Side-chain replacements in an antibody Fv directed at a TolC family protein

The starting design is an antibody Fv of 226 residues that sits against helices of a bacterial TolC family protein, using loops from both chains. All structures and binding outcomes here are computed predictions, and none has been measured.

Target sequence: SISVATFYLQVIAAKKQIEIAEVQILQTKTQLAFTRKRVDAGALPELNAAEIEAQLARDTTTLVNAQASYEQALIQLKAAINLDMATPFE

Starting design: VH: EVQLLESGGGLVQPGGSLRLSCAASGFTFSDYAMAWVRQAPGKGLEWVSLLSSSGGNTYYADSVKGRFTISRDNSKNTLFLQMNRLRVEDTAVYFCVRVDSKGLFVFELWGRGTLVTVSS VL: DIQMTQSPSTLSASVGDRVTMTCRASQTVYIFLAWYQQKPGKAPKLLIYQAKELESGIPSRFSGSGSGTEFTLTISSLQPDDVATYYCQQDLIFPTFGLGTKVEIK

A model of the two together, with the target as the first chain:
């Protein structure tokens, strides 16, 4: 039905958002590792690492939210499938 | 039951090629990033490659970049590692690994491994 | 590259002993550290992630602690089933593993 197809597309979109969030976390972690090495060597101030640490916290929150949205989308799809299967033929 | 089962290992000469396969069962394969980790005989563990759940993002250890290619077929629940220009130092047991959603490089489920021997 | 150094390389203890092993990173990896157990002839098994979080199905006698550059895996009461090699692995970025601590019963 149209409802099942709509919710299926929402699941696909939510799953894609998880992958995007994971890529962002890896990029931020990579930047942090590079910057931390420079800070520890005295080439950069501590503030540079602290800013990236803050960004990593925000990126982690984004991933958690994307995961929650995926779980919600999956629940909605399952409910729509069950409702559609229960609808009598006329 | 959740399983990862590697195949395709064997004896090959330096400069040769091998293709490893990993059959996954008991879970929704397309939901998980997958990786290869290897262990030389009597040695520790070395990460080789990681592939995102969709297959759209690939990562390689510097030691294998340009020689190894990771891929997957989600319709067949199968992960692959194409190994070209093999060297003696690539000799190892190769493990297929499922990556945990708790971290991009947290390796929660391991196959039994397949032995690759690169020798003249 | 972030190098991981484990100590001791071999550890002998009696059944029931409290066993502690350490893992040191060449730069801070924050809490991004995992511990694995590998028995001879078997694949590794995840024990601990995020330095201290116990993986599902792992006995509570295993615990992890630490942050930054120094981490500890503890077995509160060693059992015969715990004879294995234990590896630490950083997952801040592209992963690297320690060389392992082999635990034996004397």
């Amino acid at each position: 039905s149209i409802s099942v197809a709509t919710f299926y597309l929402q699941v696909i979109a939510a799953k894609k958002q998880i992958e995007i969030a994971e890529v962002q976390i890896l990029q931020t972690k990579t930047q942090l590792a590079f910057t931390r090495k420079r800070v520890d060597a005295g080439a950069l101030p501590e503030l540079n690492a602290a800013e990236i640490e803050a960004q990593l916290a925000r990126d982690t929150t984004t991933l958690v939210n994307a995961q929650a949205s995926y779980e919600q989308a999956l629940i909605q799809l399952k409910a729509a499938i069950n409702l559609d299967m229960a609808t009598p033929f006329e | 039951e959740v399983q990862l089962l590697e195949s395709g290992g064997g004896l090959v000469q330096p400069g040769g090629s091998l293709r490893l396969s990993c059959a996954a069962s008991g879970f929704t394969f397309s939901d998980y990033a997958m990786a290869w980790v290897r262990q030389a005989p009597g040695k520790g563990l070395e990460w080789v490659s990681l592939l995102s759940s969709s297959g759209g993002n690939t990562y390689y250890a510097d030691s294998v970049k340009g020689r190894f290619t990771i891929s997957r077929d989600n319709s067949k629940n199968t992960l692959f590692l194409q190994m070209n220009r093999l060297r003696v130092e690539d000799t190892a047991v190769y493990f297929c690994v499922r990556v945990d959603s708790k971290g991009l490089f947290v390796f929660e489920l391991w196959g039994r491994g397949t032995l690759v021997t690169v020798s003249s | 590259d972030i190098q991981m150094t484990q100590s001791p390389s071999t550890l002998s203890a009696s059944v029931g002993d409290r066993v502690t092993m350490t893992c040191r990173a060449s730069q801070t990896v924050y809490i991004f550290l995992a511990w694995y157990q590998q028995k001879p002839g078997k694949a590794p098994k995840l024990l601990i992630y995020q330095a201290k979080e116990l993986e599902s199905g792992i006995p509570s006698r295993f615990s992890g602690s630490g942050s930054g550059t120094e981490f500890t895996l503890t077995i509160s009461s060693l059992q015969p089933d715990d004879v294995a090699t234990y590896y630490c692995q950083q997952d801040l970025i592209f992963p690297t593993f320690g060389l392992g601590t082999k635990v034996e019963i004397k």

Numbering is sequential along each chain and follows no antibody scheme. The heavy-chain loops meet target Lys15, Glu19 and Leu26. The light-chain loops cover the stretch from target Lys29 to Arg36 and reach Glu53 and Leu56. Each candidate is made from the incumbent, the best design so far, and compared with it.

The first candidate changes light-chain Tyr30 to Asp in CDR-L1. The tyrosine rests against target Leu32 and Glu53 and hydrogen bonds to Arg36 and Glu53. What the replacement produces is far weaker predicted binding, and it is dropped. No reliable pose emerges. Aspartate probably cannot span the same distance, and it brings negative charge near target Glu53.

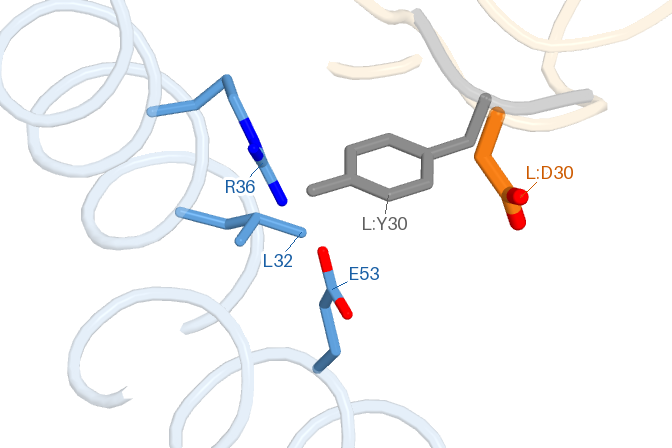
Light-chain Tyr30 to Asp, overlaid on the earlier pose, with the old side chain gray, the new one orange and target Leu32, Arg36 and Glu53 blue. These views use one predicted model apiece and draw its polar contacts as dashes; only those that persist from model to model count as bonds in the text.

Heavy-chain Ser54 to Gly alters a CDR-H2 residue that hydrogen bonds to target Glu19 through both backbone and side chain. Predicted affinity is compromised, so serine stays. The backbone bond survives, while the pose shifts and heavy-chain Ser53 bonds to target Glu22, apparently without making up for the lost hydroxyl.

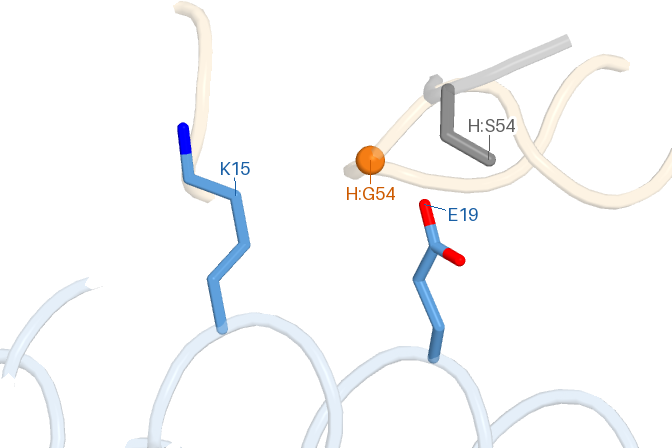
Heavy-chain Ser54 to Gly, with target Lys15 and Glu19.

Light-chain Ile93 to Asp replaces a CDR-L3 side chain lying against target Thr30 and Ala33. The model indicates severely impaired binding, and the incumbent stands. The candidate cannot be placed with confidence. A plausible cause is the cost of holding a carboxylate against a small, uncharged patch.

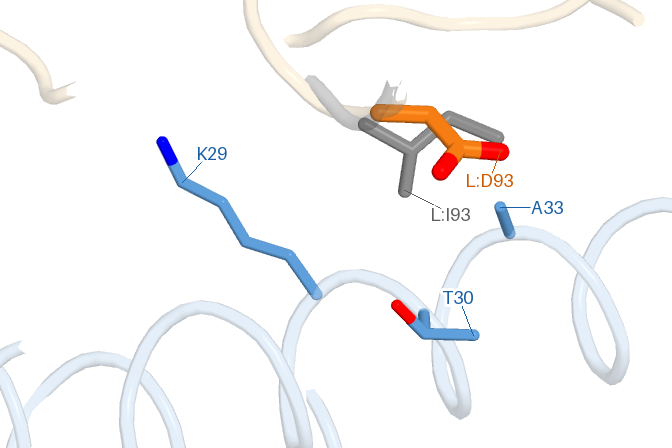
Light-chain Ile93 to Asp, overlaid on the earlier pose, with target Lys29, Thr30 and Ala33.

Heavy-chain Phe105 to Val acts on CDR-H3, where the ring contacts target Leu26. The predicted result is much weaker binding, and phenylalanine is kept. There is no dependable pose to inspect, but valine is probably too short to cover this hydrophobic part of the helix.

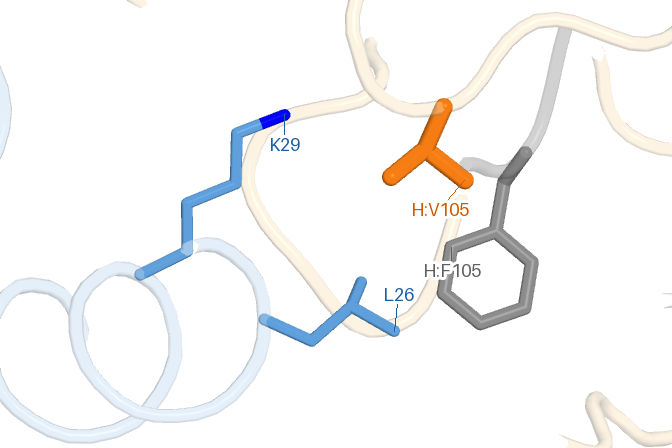
Heavy-chain Phe105 to Val, with target Leu26 and Lys29.

Light-chain Leu92 to Val changes a CDR-L3 residue seated against target Lys29 and Ala33. Computed affinity is heavily compromised, and the replacement is discarded. The model settles on no clear pose. Valine is also hydrophobic, but it is shorter and branches nearer the backbone, which suggests that shape matters here.

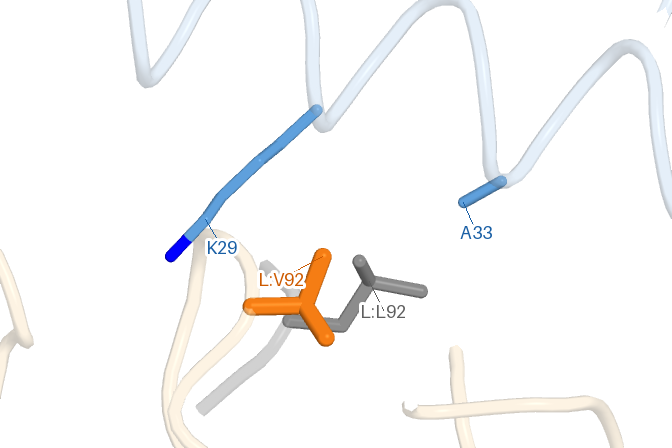
Light-chain Leu92 to Val, overlaid on the earlier pose, with target Lys29 and Ala33.

Heavy-chain Ser30 to Thr adds a methyl group to a CDR-H1 residue that only grazes target Lys15. The model returns impaired binding, leaving the incumbent in place. Threonine makes no consistent contact with the target, and so small a change in contacts does not explain the loss.

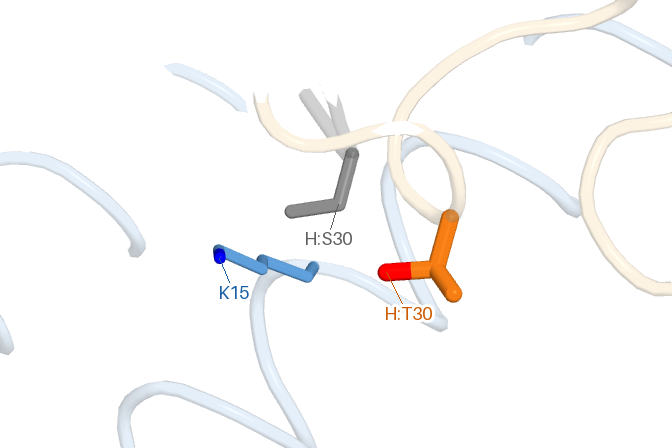
Heavy-chain Ser30 to Thr, with target Lys15.

Light-chain Ile93 to Gly removes the side chain that lies against target Thr30 and Ala33. What this produces is tighter predicted binding, and the candidate becomes the incumbent. Glycine merely brushes target Ala33, but contacts form elsewhere. Light-chain Asp91 gains a salt bridge with target Lys29, light-chain Leu92 meets target Leu32, and heavy-chain Asn57 meets target Val23, although heavy-chain Leu104 loses its packing against target Leu26. Less bulk, or a more flexible backbone, may let the neighbouring residues settle closer to the helix.

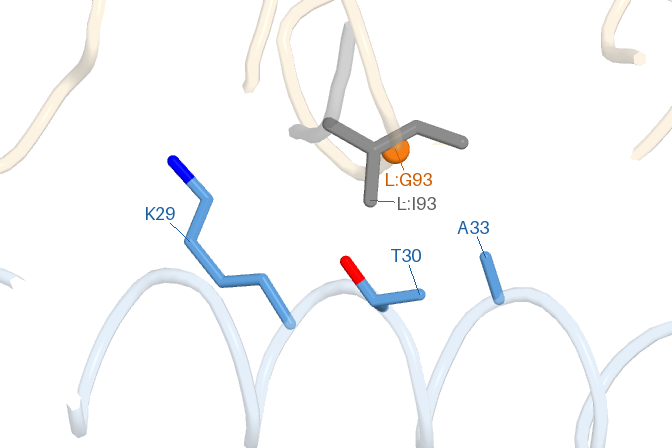
Light-chain Ile93 to Gly, with target Lys29, Thr30 and Ala33.

Light-chain Phe32 to Tyr adds a hydroxyl to a CDR-L1 ring that contacts target Lys29 and Leu56. Predicted affinity falls sharply, and the change is not retained. Tyrosine only skims target Ala57. Heavy-chain Phe105 gains contact with target Lys29, but hydrogen bonds are lost from heavy-chain Ser30 to target Lys15 and from light-chain Gln27 to the backbone of target Ala33. The hydroxyl probably does not fit the largely nonpolar space that held the ring.

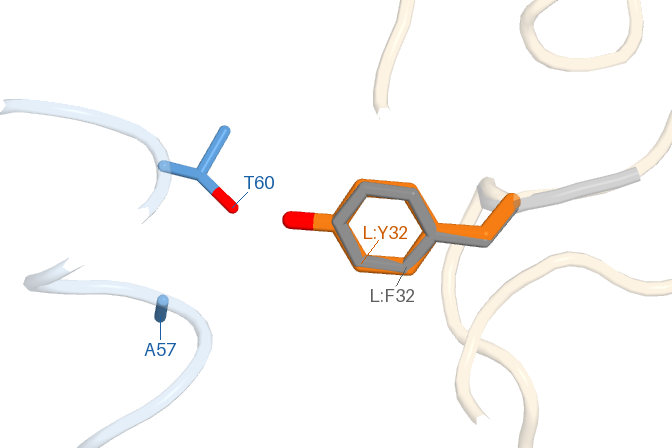
Light-chain Phe32 to Tyr, with the old binder overlaid on the new pose beside target Ala57 and Thr60.

Light-chain Tyr30 to Phe removes a hydroxyl. In the incumbent, this tyrosine lies against target Leu32, Arg36 and Glu53 and hydrogen bonds to the charged pair. Modelled binding is greatly impaired, so tyrosine stays. No trustworthy pose is found. Since the ring is preserved, the loss points to the hydrogen bonds of the hydroxyl.

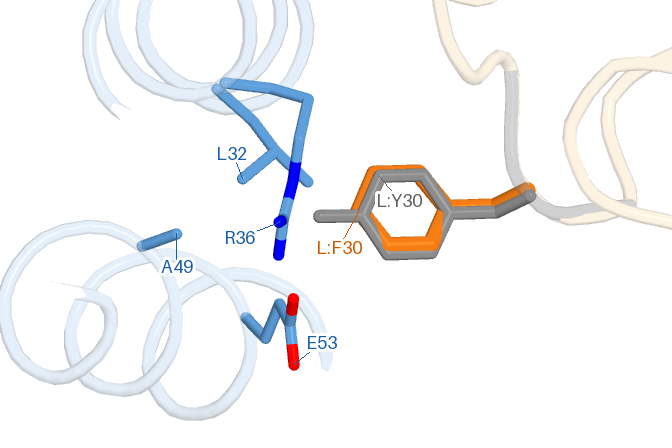
Light-chain Tyr30 to Phe, overlaid on the earlier pose, with target Leu32, Arg36, Ala49 and Glu53.

Heavy-chain Phe105 to Tyr modifies a ring that now touches target Ile25 and Leu26. The replacement yields far weaker predicted binding and is set aside. Tyrosine keeps the contact with target Leu26 but not with Ile25. Together with the valine result, this suggests a site suited to a large, wholly nonpolar side chain.

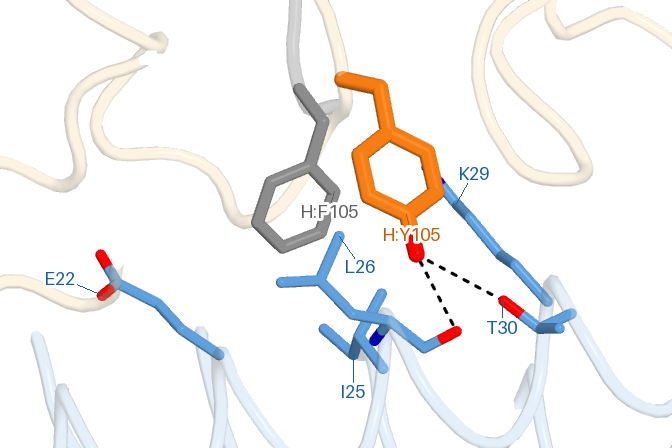
Heavy-chain Phe105 to Tyr, with target Glu22, Ile25, Leu26, Lys29 and Thr30.

Light-chain Gln27 to Glu exchanges an amide for a carboxylate in CDR-L1. The glutamine hydrogen bonds to the backbone of target Ala33 and rests against Lys37. Expected affinity is severely compromised, and the incumbent holds. The pose is unresolved. Charged glutamate cannot donate a hydrogen bond to a backbone carbonyl, which may outweigh any attraction to the lysine.

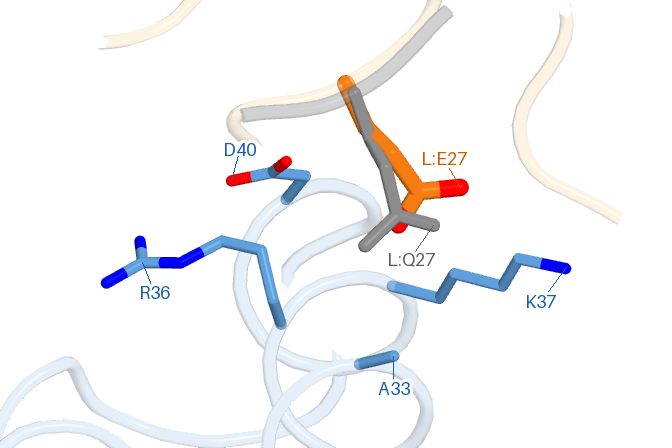
Light-chain Gln27 to Glu, with target Ala33, Arg36, Lys37 and Asp40.

Heavy-chain Ala33 to Val enlarges a CDR-H1 residue that has no persistent target contact. The model reports improved binding, and valine joins light-chain Gly93 in the new incumbent. It makes only glancing contact with target Glu22, while heavy-chain Asp31 gains packing against target Tyr70. The benefit may be indirect, with the larger side chain helping to position its loop.

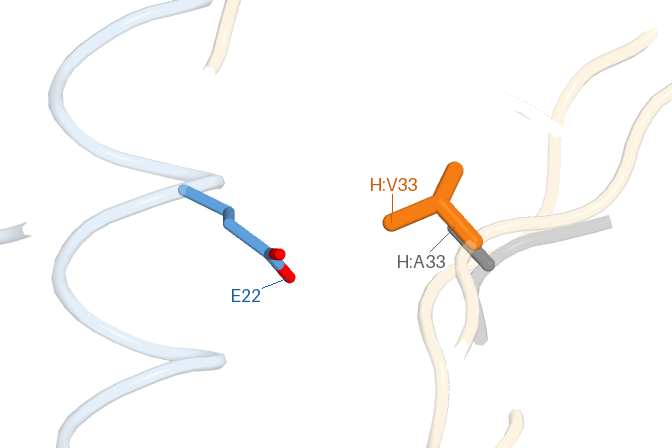
Heavy-chain Ala33 to Val, with target Glu22.

Light-chain Tyr30 to Lys puts a flexible, positive side chain in place of the ring that engages target Leu32, Arg36 and Glu53. What follows is much weaker predicted binding, and the candidate is dropped. Lysine bonds only to the backbone of target Glu53, and the pose moves. Heavy-chain Val33, Asp62 and Ser101 gain contacts with target Glu22, Lys37 and Gln67, respectively, while heavy-chain Ser30 loses its bond to target Lys15 and heavy-chain Asp31 leaves target Tyr70. Like aspartate and phenylalanine, lysine seems unable to supply both the packing and the polar bonds of tyrosine.

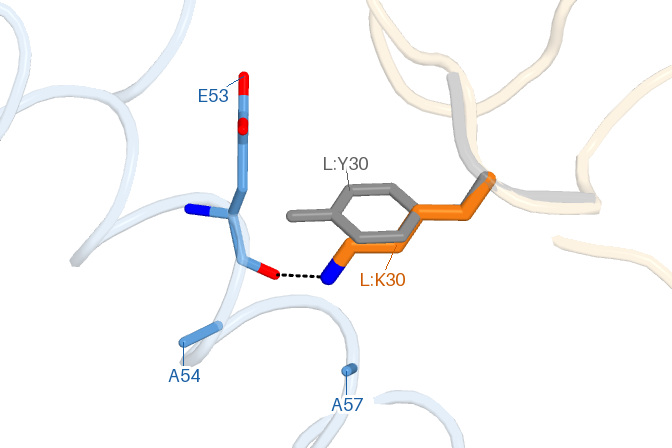
Light-chain Tyr30 to Lys, with the old binder overlaid on the new pose beside target Glu53, Ala54 and Ala57.

Light-chain Leu92 to Tyr introduces a ring where leucine now contacts target Leu32 and Ala33. Computed affinity is greatly reduced, so leucine remains. Tyrosine reaches target Leu32, Glu53 and Leu56 and hydrogen bonds to Glu53, in a shifted pose. Heavy-chain Asp62, Ser101 and Leu104 gain contacts, but the links from heavy-chain Ser30 to target Lys15 and from heavy-chain Asp31 to target Tyr70 again disappear. The larger residue may win its local contacts by displacing the rest of the Fv.

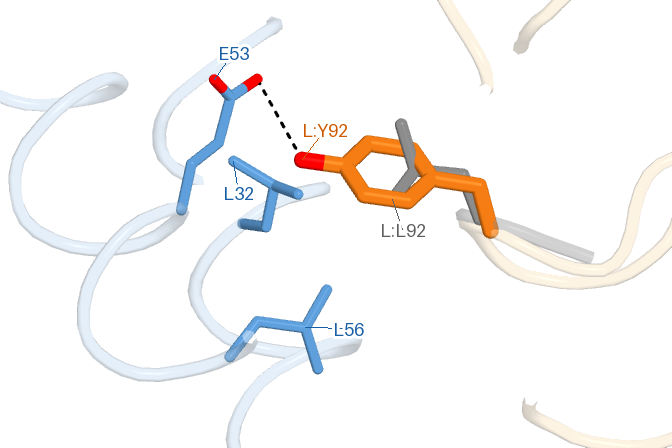
Light-chain Leu92 to Tyr, with the old binder overlaid on the new pose beside target Leu32, Glu53 and Leu56.

Heavy-chain Lys102 to Gln neutralizes a CDR-H3 residue in marginal contact with target Leu63. Binding is impaired in the model, and lysine is retained. Glutamine lightly touches target Leu63 and Gln67, and heavy-chain Asp31 no longer packs against target Tyr70. That loss may contribute, though the local contacts offer no clear explanation.

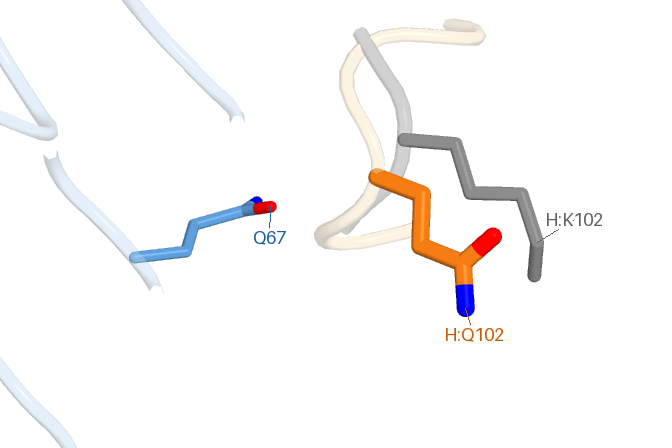
Heavy-chain Lys102 to Gln, with target Gln67.

Heavy-chain Asp31 to Gly removes a CDR-H1 side chain that forms a salt bridge with target Lys15 and both bonds to and rests against Tyr70. This produces far weaker predicted binding, and the incumbent is unchanged. Glycine scarcely reaches target Lys15 and Glu22. The pose shifts, giving heavy-chain Val33, Asp62 and Ser101 new contacts but costing heavy-chain Ser52 and Ser54 hydrogen bonds to target Glu19. The aspartate probably anchors this end of the interface.

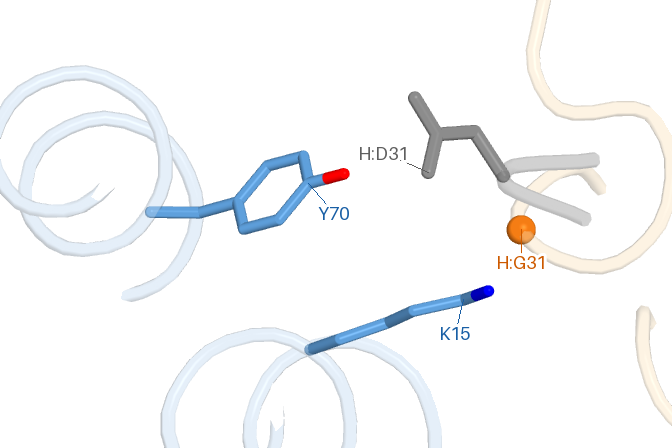
Heavy-chain Asp31 to Gly, with target Lys15 and Tyr70.

Light-chain Asp91 to Ser changes a CDR-L3 residue that holds target Lys29 through a backbone hydrogen bond and a salt bridge. Predicted affinity is essentially unaltered, and the replacement is not carried forward. Serine keeps only the backbone bond, which suggests that the salt bridge adds little.

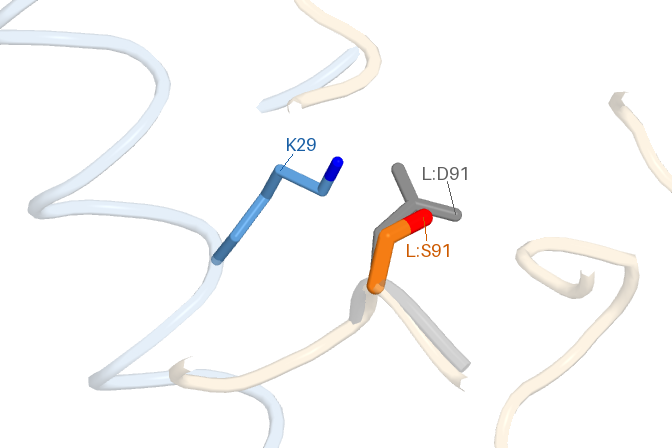
Light-chain Asp91 to Ser, with target Lys29.

Light-chain Thr28 to Ser trims a CDR-L1 residue that lies against target Arg36 and bonds to Asp40 through backbone and side chain. The model shows about the same binding, and the incumbent stays. Serine preserves the packing and the backbone bond, so the side-chain bond appears dispensable.

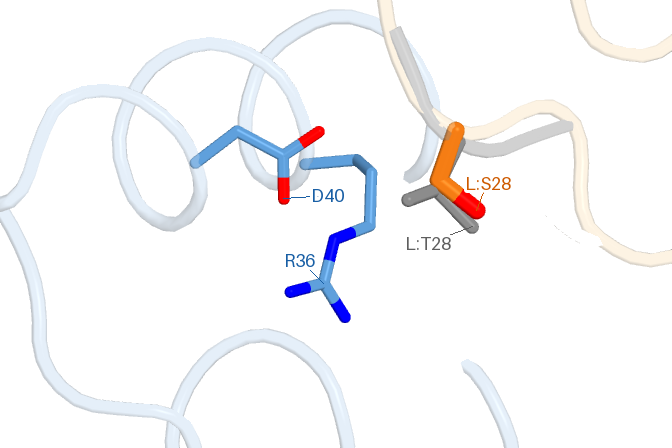
Light-chain Thr28 to Ser, with target Arg36 and Asp40.

The best design overall carries light-chain Ile93 to Gly and heavy-chain Ala33 to Val. It is predicted to bind far better than the starting design, and its interface is modelled with confidence.

Final design: VH: EVQLLESGGGLVQPGGSLRLSCAASGFTFSDYVMAWVRQAPGKGLEWVSLLSSSGGNTYYADSVKGRFTISRDNSKNTLFLQMNRLRVEDTAVYFCVRVDSKGLFVFELWGRGTLVTVSS VL: DIQMTQSPSTLSASVGDRVTMTCRASQTVYIFLAWYQQKPGKAPKLLIYQAKELESGIPSRFSGSGSGTEFTLTISSLQPDDVATYYCQQDLGFPTFGLGTKVEIK

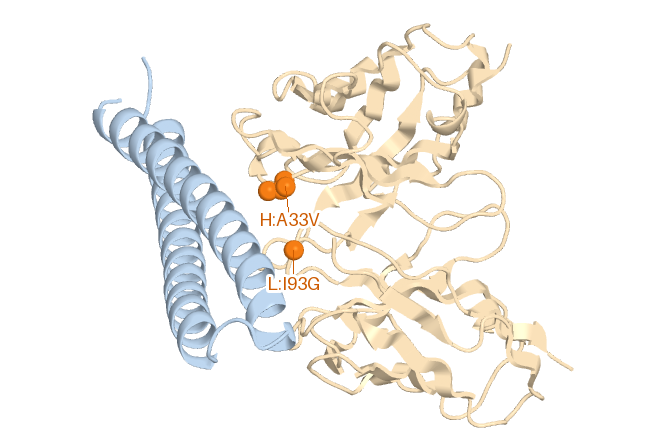
The whole final complex, with the target pale blue, the binder pale orange and the side chains that differ from the start as orange spheres.

Against this target, the predictions favor a closely fitted hydrophobic centre. This calls for nonpolar rings at heavy-chain Phe105, against target Leu26 and Lys29, and at light-chain Phe32, against target Lys29 and Leu56. Light-chain Leu92 suits target Leu32 and Ala33 better than the smaller or larger residue tried. Nearby, glycine is favored at light-chain position 93 and valine at heavy-chain position 33, although neither makes much direct contact.

Around that centre, the predictions favor specific polar groups: the ring and hydroxyl of light-chain Tyr30 for target Arg36 and Glu53, the amide of light-chain Gln27 for the backbone of target Ala33, the carboxylate of heavy-chain Asp31 for target Lys15 and Tyr70, and the hydroxyl of heavy-chain Ser54 for target Glu19. Heavy-chain Ser30 and Lys102 are also preferred to their replacements, while light-chain positions 28 and 91 tolerate serine, which keeps their backbone bonds. The predictions argue against adding hydroxyls to the central phenylalanines, placing acids at light-chain positions 27, 30 or 93, and gaining local contacts at the cost of shifting the whole pose.